Researcher: The target is an archaeal non-specific serine/threonine protein kinase, possibly just one domain of it. The site is a helix with neighbouring loops and strands, and the binder is a nanobody.

Target sequence: MAMSLSKRKRPHLEDKQVVQKSKTEEEVFDRPTFHALSKMIEKGTFDTLDYPICTGKEANVFRASTKNGFVAVKIYRTTAPVLKRMHKYMEGDNRFKDILHNKFEVMRAWARKEYKNLQVMHDAGCRVPAPILCDRNIVAMEFLGHEGVPYSTLKETGSLNPQRDFELILEDVAKLYAAEIVHADLSEFNILMDDRGPYLIDVGQAVLLSHPQAEDFLRHDVENLVKYFRHHGVKADLEECIKKVKGK

Starting nanobody: QVQLQESGGGLVQAGGSLRLSCAVSGSLRSINIMDWYRQAPGKQRELVASLLGDETPSYADSVKGRFTITRDNAKNTVYLQMNSLKPEDTAVYYCHALIFLGDGGFRLKSYWGQGTQVTVSS

Predicted structure:
């Protein structure tokens, strides 16, 4: 199978019919990004930046090697469309009002937001990548994979035990709710599969329960989860799942 | 292994000039960014000049107009021409590069030279 280097896993070397796919991915690294990466290497956060393991509209995620294993390094794109979307999500929040006029400060605030969301979620006992370090448009976090190969998404491989995995994900959503946070982008595309349990990823859009739309976002998260798992043989009632998440 | 070797430092009177060189050797695929840093006694290391590919070089405000960074791709060498030197330019100057290794993959690593002393007397 010929895949993008960013989708599921690094292609096998004999499968390198990979033409030079995207000079745009290589151009994500502007001068400040290179300097931030250099600082992370100097501090020992990782030794080498290895491969892109996921390419998205907003960011690329790289595997990076350390003395003891691997870390994941998420690098947000600095293109105008990405910055404009981030600016839009931050409008109306008084914490960000002074930075919305500076594209680089918007990017820093967004990366910092994801880093802090990971910390809150990890501290709540949810299965998320442990955060390591954030600088500018870069978030370093736990590498979710086995022997250097990243785990696949729920969308890509499905679940070998749908009932168990559904319950584990709902339990994590309940832990987030108890910690007064909503993932706000939960779907089979943002869940990585490990035999011991699924992990929630891509938490940059998470919101506090105090957000005016938090309840709607929670409902949509649970709706997406229920819809996916019903198609895979799990019997689930949306309203019962929402009550369970809220501890009712 | 990749190595960076600085040369060209020394003692010079205020108003004088020096040209620093940084030669890059070893098994490498390409060099993305080449920088010069400096560290004065008791101060943090600071970026002086930066060259990313074919882009216009970037300079610290304190050296702009006096220092010029250039690159000779055939020799894998970067230069720092330092003119109109001042006593406050006294520091150890370090070459830094982010290099793609020649091991066939997308492997990016940071390398530092050992430094060369520049002393500007009044």
């Amino acid at each position: 199978m010929a895949m993008s280097l960013s989708k599921r896993k690094r292609p096998h070397l004999e499968d390198k019919q990979v033409v030079q796919k995207s000079k745009t991915e290589e151009e994500v690294f502007d001068r400040p990004t290179f300097h931030a990466l250099s600082k992370m290497i100097e501090k020992g956060t990782f030794d080498t930046l290895d491969y892109p393991i996921c390419t998205g509209k907003e960011a690329n995620v790289f595997r990076a090697s350390t003395k003891n294993g691997f870390v994941a390094v998420k690098i947000y794109r600095t293109t105008a469309p990405v910055l404009k979307r981030m600016h839009k999500y931050m409008e109306g929040d008084n914490r960000f009002k002074d930075i919305l006029h500076n594209k680089f400060e918007v990017m820093r605030a967004w990366a910092r937001k994801e880093y802090k969301n990971l910390q809150v979620m990890h501290d709540a006992g949810c299965r998320v990548p442990a955060p390591i370090l954030c600088d500018r448009n870069i978030v370093a976090m736990e590498f979710l994979g086995h022997e250097g190969v990243p785990y696949s998404t729920l969308k890509e491989t499905g679940s070998l035990n749908p009932q168990r995995d559904f319950e584990l994900i709902l339990e994590d959503v309940a832990k987030l709710y108890a910690a007064e946070i909503v993932h706000a982008d939960l779907s089979e595309f943002n869940i990585l599969m490990d035999d011991r349990g699924p992990y929630l990823i891509d938490v940059g859009q998470a919101v506090l329960l105090s957000h005016p739309q938090a309840e709607d976002f929670l409902r949509h998260d649970v709706e997406n989860l229920v819809k996916y798992f019903r198609h895979h043989g799990v019997k689930a009632d949306l309203e019962e799942c929402i009550k369970k998440v809220k501890g009712k | 292994q990749v190595q960076l070797q600085e040369s060209g430092g020394g003692l010079v009177q205020a108003g004088g000039s020096l040209r620093l060189s940084c030669a890059v050797s070893g098994s490498l695929r390409s060099i993305n960014i080449m920088d010069w840093y400096r560290q004065a006694p008791g101060k943090q290391r600071e970026l002086v000049a930066s060259l990313l590919g074919d882009e216009t070089p970037s300079y610290a405000d304190s050296v702009k107009g006096r220092f010029t960074i250039t690159r000779d791709n055939a020799k894998n060498t970067v230069y720092l021409q330092m003119n109109s030197l001042k006593p406050e330019d006294t520091a150890v100057y370090y070459c830094h590069a982010l290099i793609f290794l020649g091991d066939g993959g997308f492997r990016l690593k940071s390398y530092w030279g050992q430094g060369t002393q520049v002393t500007v007397s009044s």

How do they meet?

Modeller: Every structure and binding effect here is a computed prediction, plausible but unmeasured. Numbering runs sequentially along each chain, and residues are the nanobody's unless assigned to the target. N32, L52, L98 and L108 gather around target F34. D35 and H96 hydrogen-bond to target H35 and S38 respectively, while E55 and R45 form salt bridges with target R31 and E42.

Researcher: What's the binding verdict on P57->R/H96->Y/L108->I/S110->Y?

Modeller: Unfavorable: predicted binding is weaker. Originally P57 grazes target R31, H96 bonds to target S38, L108 touches target F34 and pairs backbones with target L49, and S110 rests against target I41. The variant has no reliable pose, and no single edit can be blamed.

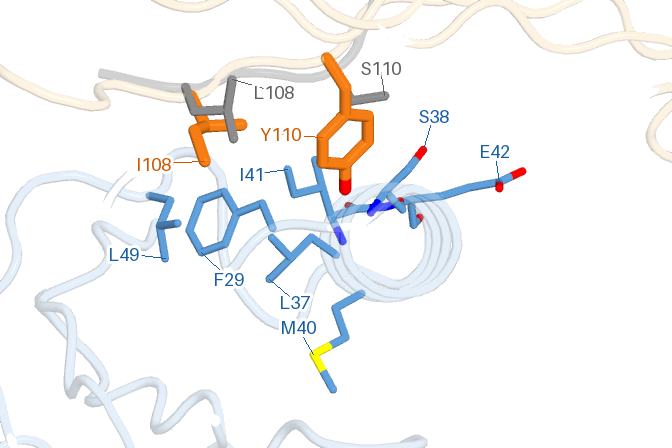
L108->I/S110->Y laid onto the earlier pose near target S38, I41 and L49, with old side chains gray, new ones orange and target residues blue. In every panel, a dashed line is a polar contact in that particular model; the text goes by what most predictions agree on, which may be fewer bonds.

Researcher: Would T56->S hurt the binder's grip?

Modeller: No, binding should hold steady. The hydrogen bond to target R31 uses the backbone and survives, so threonine's methyl seems dispensable. L47 also meets target H35, but the edit isn't kept.

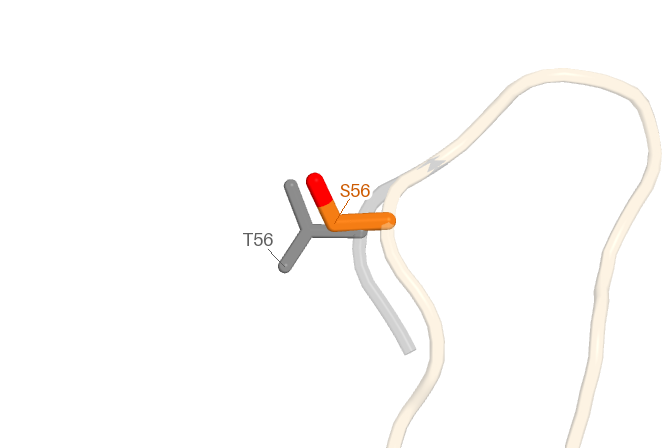
T56->S, with no target residue close enough to draw.

Researcher: Should D35->T be avoided?

Modeller: Yes, predicted binding drops. Aspartate hydrogen-bonds to target H35, whereas the threonine design cannot be placed confidently. A shorter, uncharged side chain may be unable to sustain that bond.

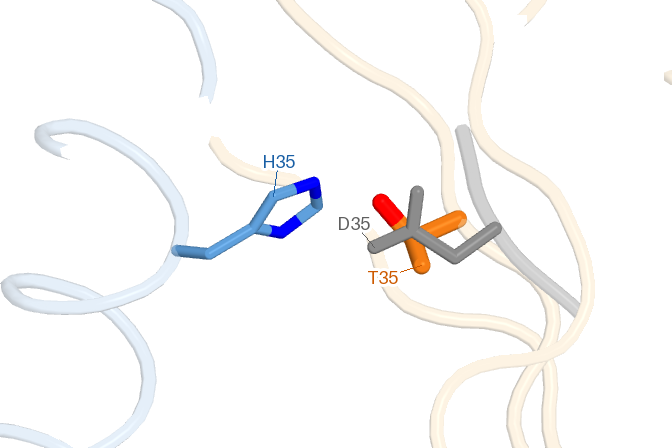
D35->T beside target H35.

Researcher: Does L108->E weaken or strengthen binding?

Modeller: It weakens predicted binding. Leucine lies against target F34 and shares a backbone hydrogen bond with target L49. Glutamate yields no dependable pose, plausibly because burying a charge among those hydrophobic residues is costly.

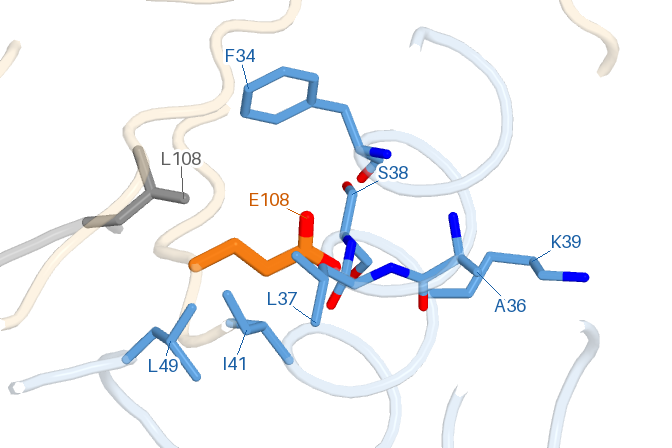
L108->E laid onto the earlier pose near target F34, L37, I41 and L49.

Researcher: Does E55->I/P57->R/F106->Y/L108->V undermine what the working design does well?

Modeller: Yes, it is expected to bind less well. The edits remove the charge pairing with target R31, replace the proline beside it, and alter the side chains against target F62 and F34. The new pose is too uncertain to show which matters.

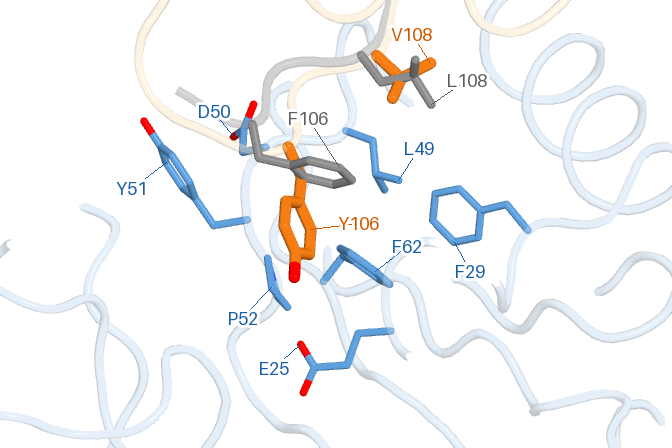
F106->Y/L108->V laid onto the earlier pose near target F29, L49, Y51 and F62.

Researcher: What's the verdict on D54->S?

Modeller: Favorable: predicted binding is stronger, and this becomes the working design. The contacts don't explain it. Neither residue steadily touches the target, E55 loses its bridge to target R31, and K109 leaves target T48. Shedding negative charge might suit the target's acidic E25 to E27 stretch.

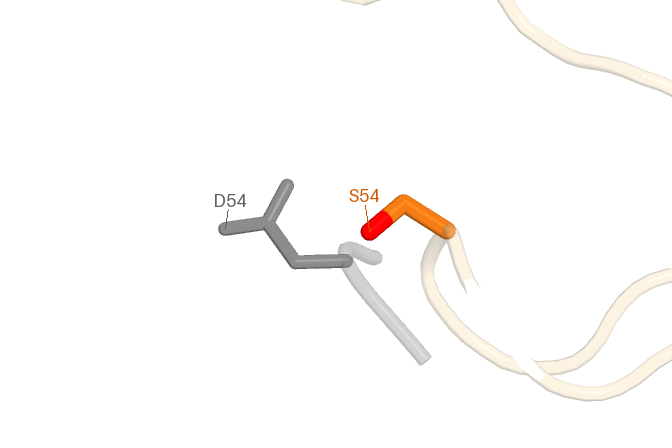
D54->S, with no target residue within drawing range.

Researcher: Would L51->V/S58->Y/L98->F hurt the grip?

Modeller: No, the modelled grip improves greatly, and all three edits carry forward. Where L98 reaches only target F34, phenylalanine spans target F34, L37, S38 and I41. Position 58 stays against target R31, while position 51 loses its faint touch there. The ring's coverage of a largely hydrophobic helix face is the likeliest explanation, though this design doesn't isolate it.

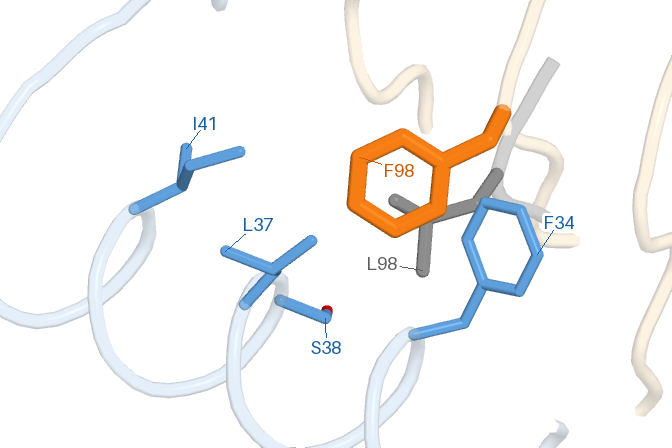
L98->F with target F34, L37, S38 and I41.

Researcher: Should T56->I/Y58->S/F98->L/G102->E be avoided?

Modeller: Yes, computed binding falls sharply. S58 and the I56 backbone gain hydrogen bonds to target R31, and position 102 has no steady contact either way. Leucine at 98 gives up target L37 and I41, which may outweigh those bonds, but the edits' effects are entangled.

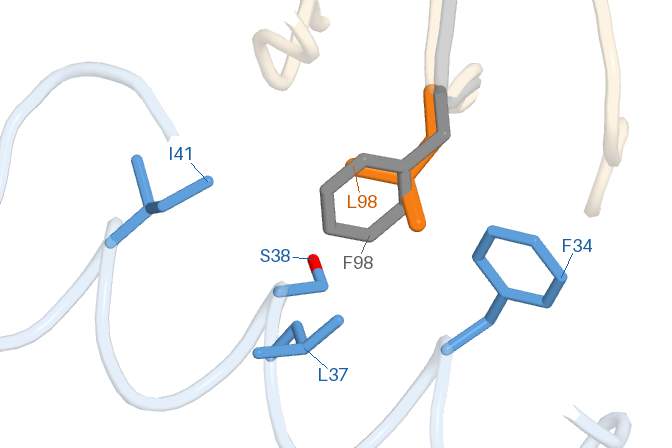
F98->L with target F34, L37, S38 and I41.

Researcher: Does Y58->A weaken or strengthen binding?

Modeller: Neither; predicted binding is steady, and Y58 stays. Alanine still touches target R31, while N32 and S54 pick up target E26 and E27. The tyrosine ring appears unnecessary for the earlier gain.

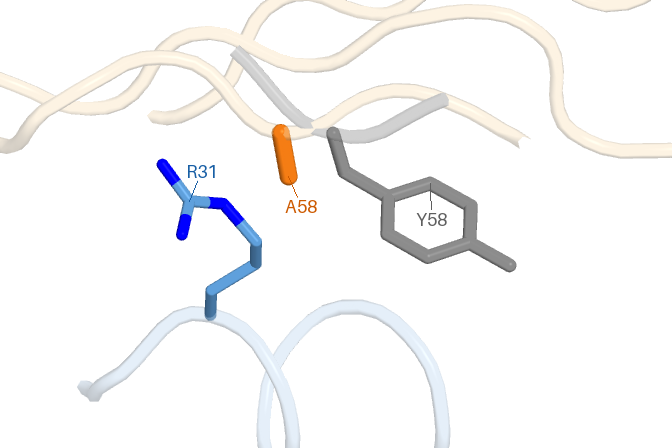
Y58->A beside target R31.

Researcher: Does L52->F undermine the working design?

Modeller: Yes, predicted binding is far weaker. Phenylalanine retains leucine's contacts with target D30, R31 and F34 and adds target E26, so contacts alone don't account for the loss. The ring may be too bulky here, or sit poorly beside acidic side chains.

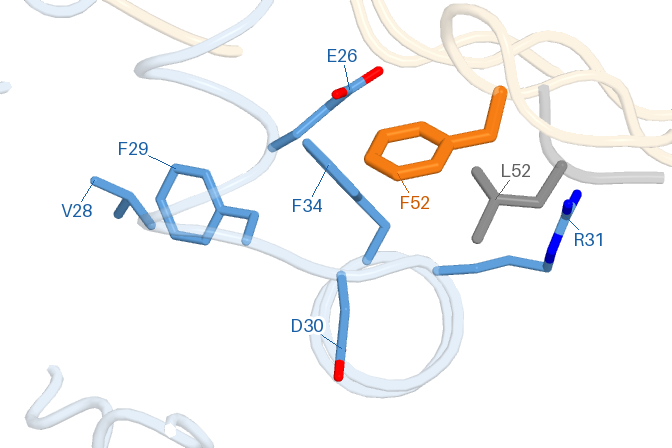
L52->F among target E26, D30, R31 and F34.

Researcher: What's the verdict on I33->L/F98->Y/S110->N?

Modeller: Strongly unfavorable: expected binding is much weaker. Beforehand, I33 lies against target R31, F34 and H35, F98 covers the helix face, and S110 skims target S38 and I41. Afterwards there is no trustworthy pose. Burying tyrosine's hydroxyl could be costly, but either other edit could be responsible.

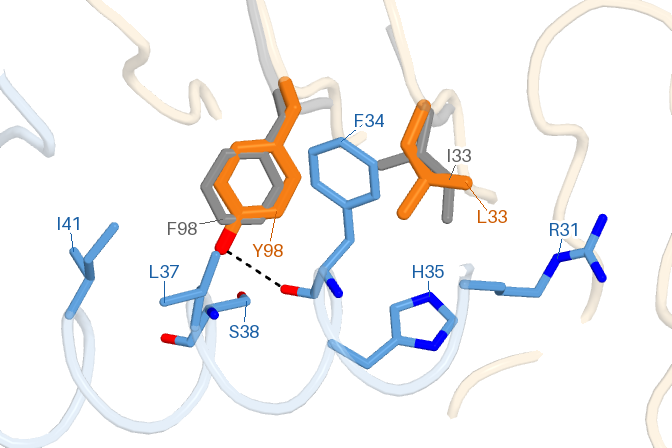
F98->Y/I33->L with target R31, F34, H35, L37 and I41.

Researcher: Would S110->M hurt the grip?

Modeller: No, it is predicted to improve it, and joins the working design. Serine only brushes target S38 and I41, whereas methionine settles against both. Its long, flexible, nonpolar side chain probably fills space that serine leaves open.

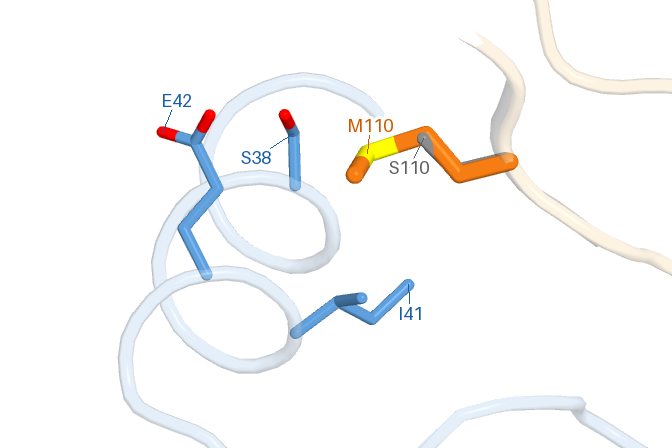
S110->M with target S38, I41 and E42.

Researcher: Should F98->I be avoided?

Modeller: Yes, modelled binding drops steeply. Isoleucine keeps target F34 but loses target L37, S38 and I41, and new contacts from R107, L108 and K109 don't compensate. This lone edit suggests that position 98 needs the ring's breadth as well as hydrophobicity.

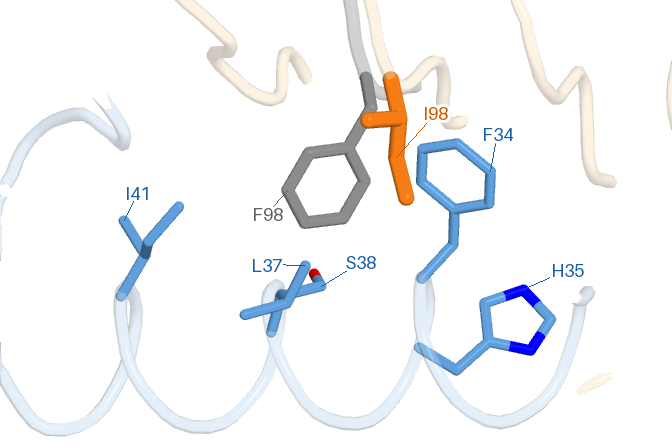
F98->I with target F34, L37, S38 and I41.

Researcher: Does E55->I weaken or strengthen binding?

Modeller: Neither, by prediction, so E55 remains. Its salt bridge to target R31, present again in the working design, gives way to isoleucine resting on target E27, which S54 now hydrogen-bonds. The bridge seems replaceable.

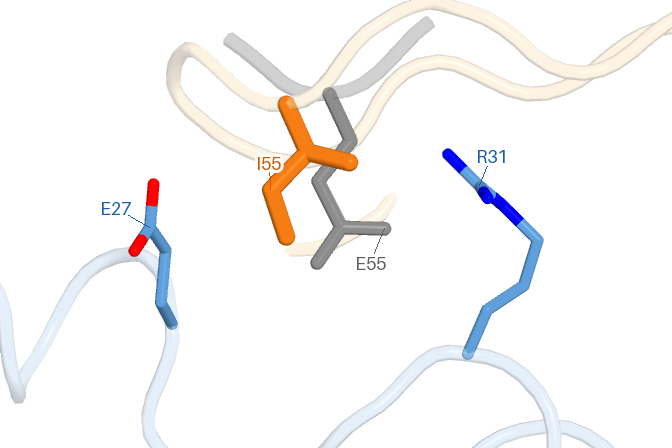
E55->I with target E27 and R31.

Researcher: Does N32->Q/V51->L/G53->S/F100->L undermine the working design?

Modeller: No, it builds on it with stronger predicted binding, and all four edits are kept. Q32 retains target F34 and adds a hydrogen bond to the backbone of target V28. Unlike glycine, S53 touches target E25 and bonds through its backbone to target E27. Position 51 still grazes target R31, and position 100 lets go of target V28. Polar contacts along this loop may explain the gain, though no edit is isolated.

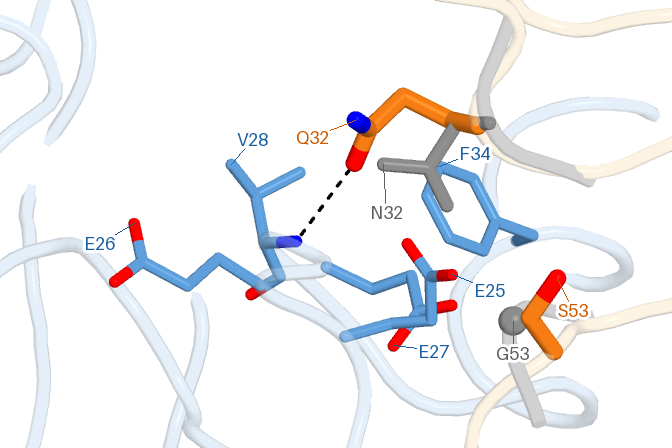
N32->Q/G53->S, with the old binder laid onto the new pose, near target E25, E27, V28 and F34.

Researcher: What's the verdict on L108->I?

Modeller: Indifferent: no real change in predicted binding, so leucine stays. Isoleucine trades packing against target F29, F34 and L49 for target V28, and R45 loses its bridge to target E42. The backbone bond to target L49 persists, perhaps mattering more than the exact nonpolar shape.

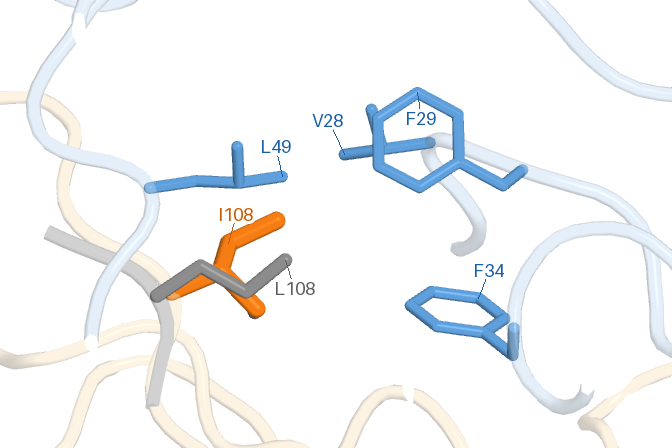
L108->I with target V28, F29, F34 and L49.

Researcher: Which design is best overall?

Modeller: The one carrying N32->Q/G53->S/D54->S/S58->Y/L98->F/F100->L/S110->M. It is predicted to bind far better than the start, with a confidently modelled interface.

Its sequence: QVQLQESGGGLVQAGGSLRLSCAVSGSLRSIQIMDWYRQAPGKQRELVASLLSSETPYYADSVKGRFTITRDNAKNTVYLQMNSLKPEDTAVYYCHAFILLGDGGFRLKMYWGQGTQVTVSS

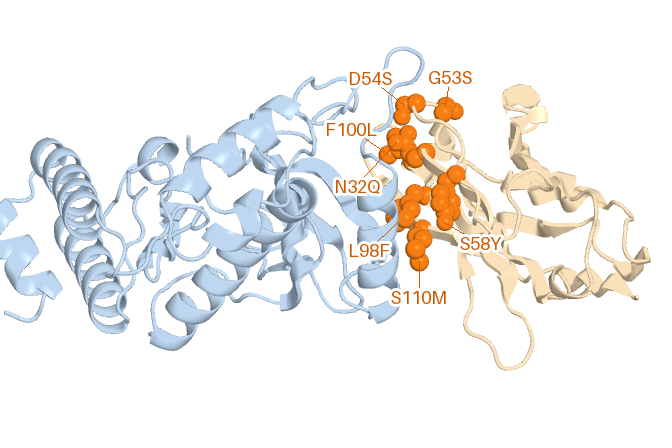
The whole final complex, target pale blue and binder pale orange, with side chains that differ from the start as orange spheres.

Researcher: What does this target want from a binder?

Modeller: The predictions favor hydrophobic coverage of its helix: phenylalanine at 98 across target F34, L37, S38 and I41, methionine at 110 alongside, and leucine at 52 against target R31 and F34. Position 108 suits leucine or isoleucine, its backbone paired with target L49, while F106 covers the neighbouring strands.

Around that core they favor polar partners: aspartate at 35 for target H35, serine at 54 by target E27 and, less certainly, Q32 and S53 along the same loop. The ring at 58 and the charge at 55 look optional. They argue against isoleucine at 98, phenylalanine at 52, glutamate at 108 and threonine at 35. Leucine and tyrosine at 98 are also suspect, though that evidence comes only from combined edits.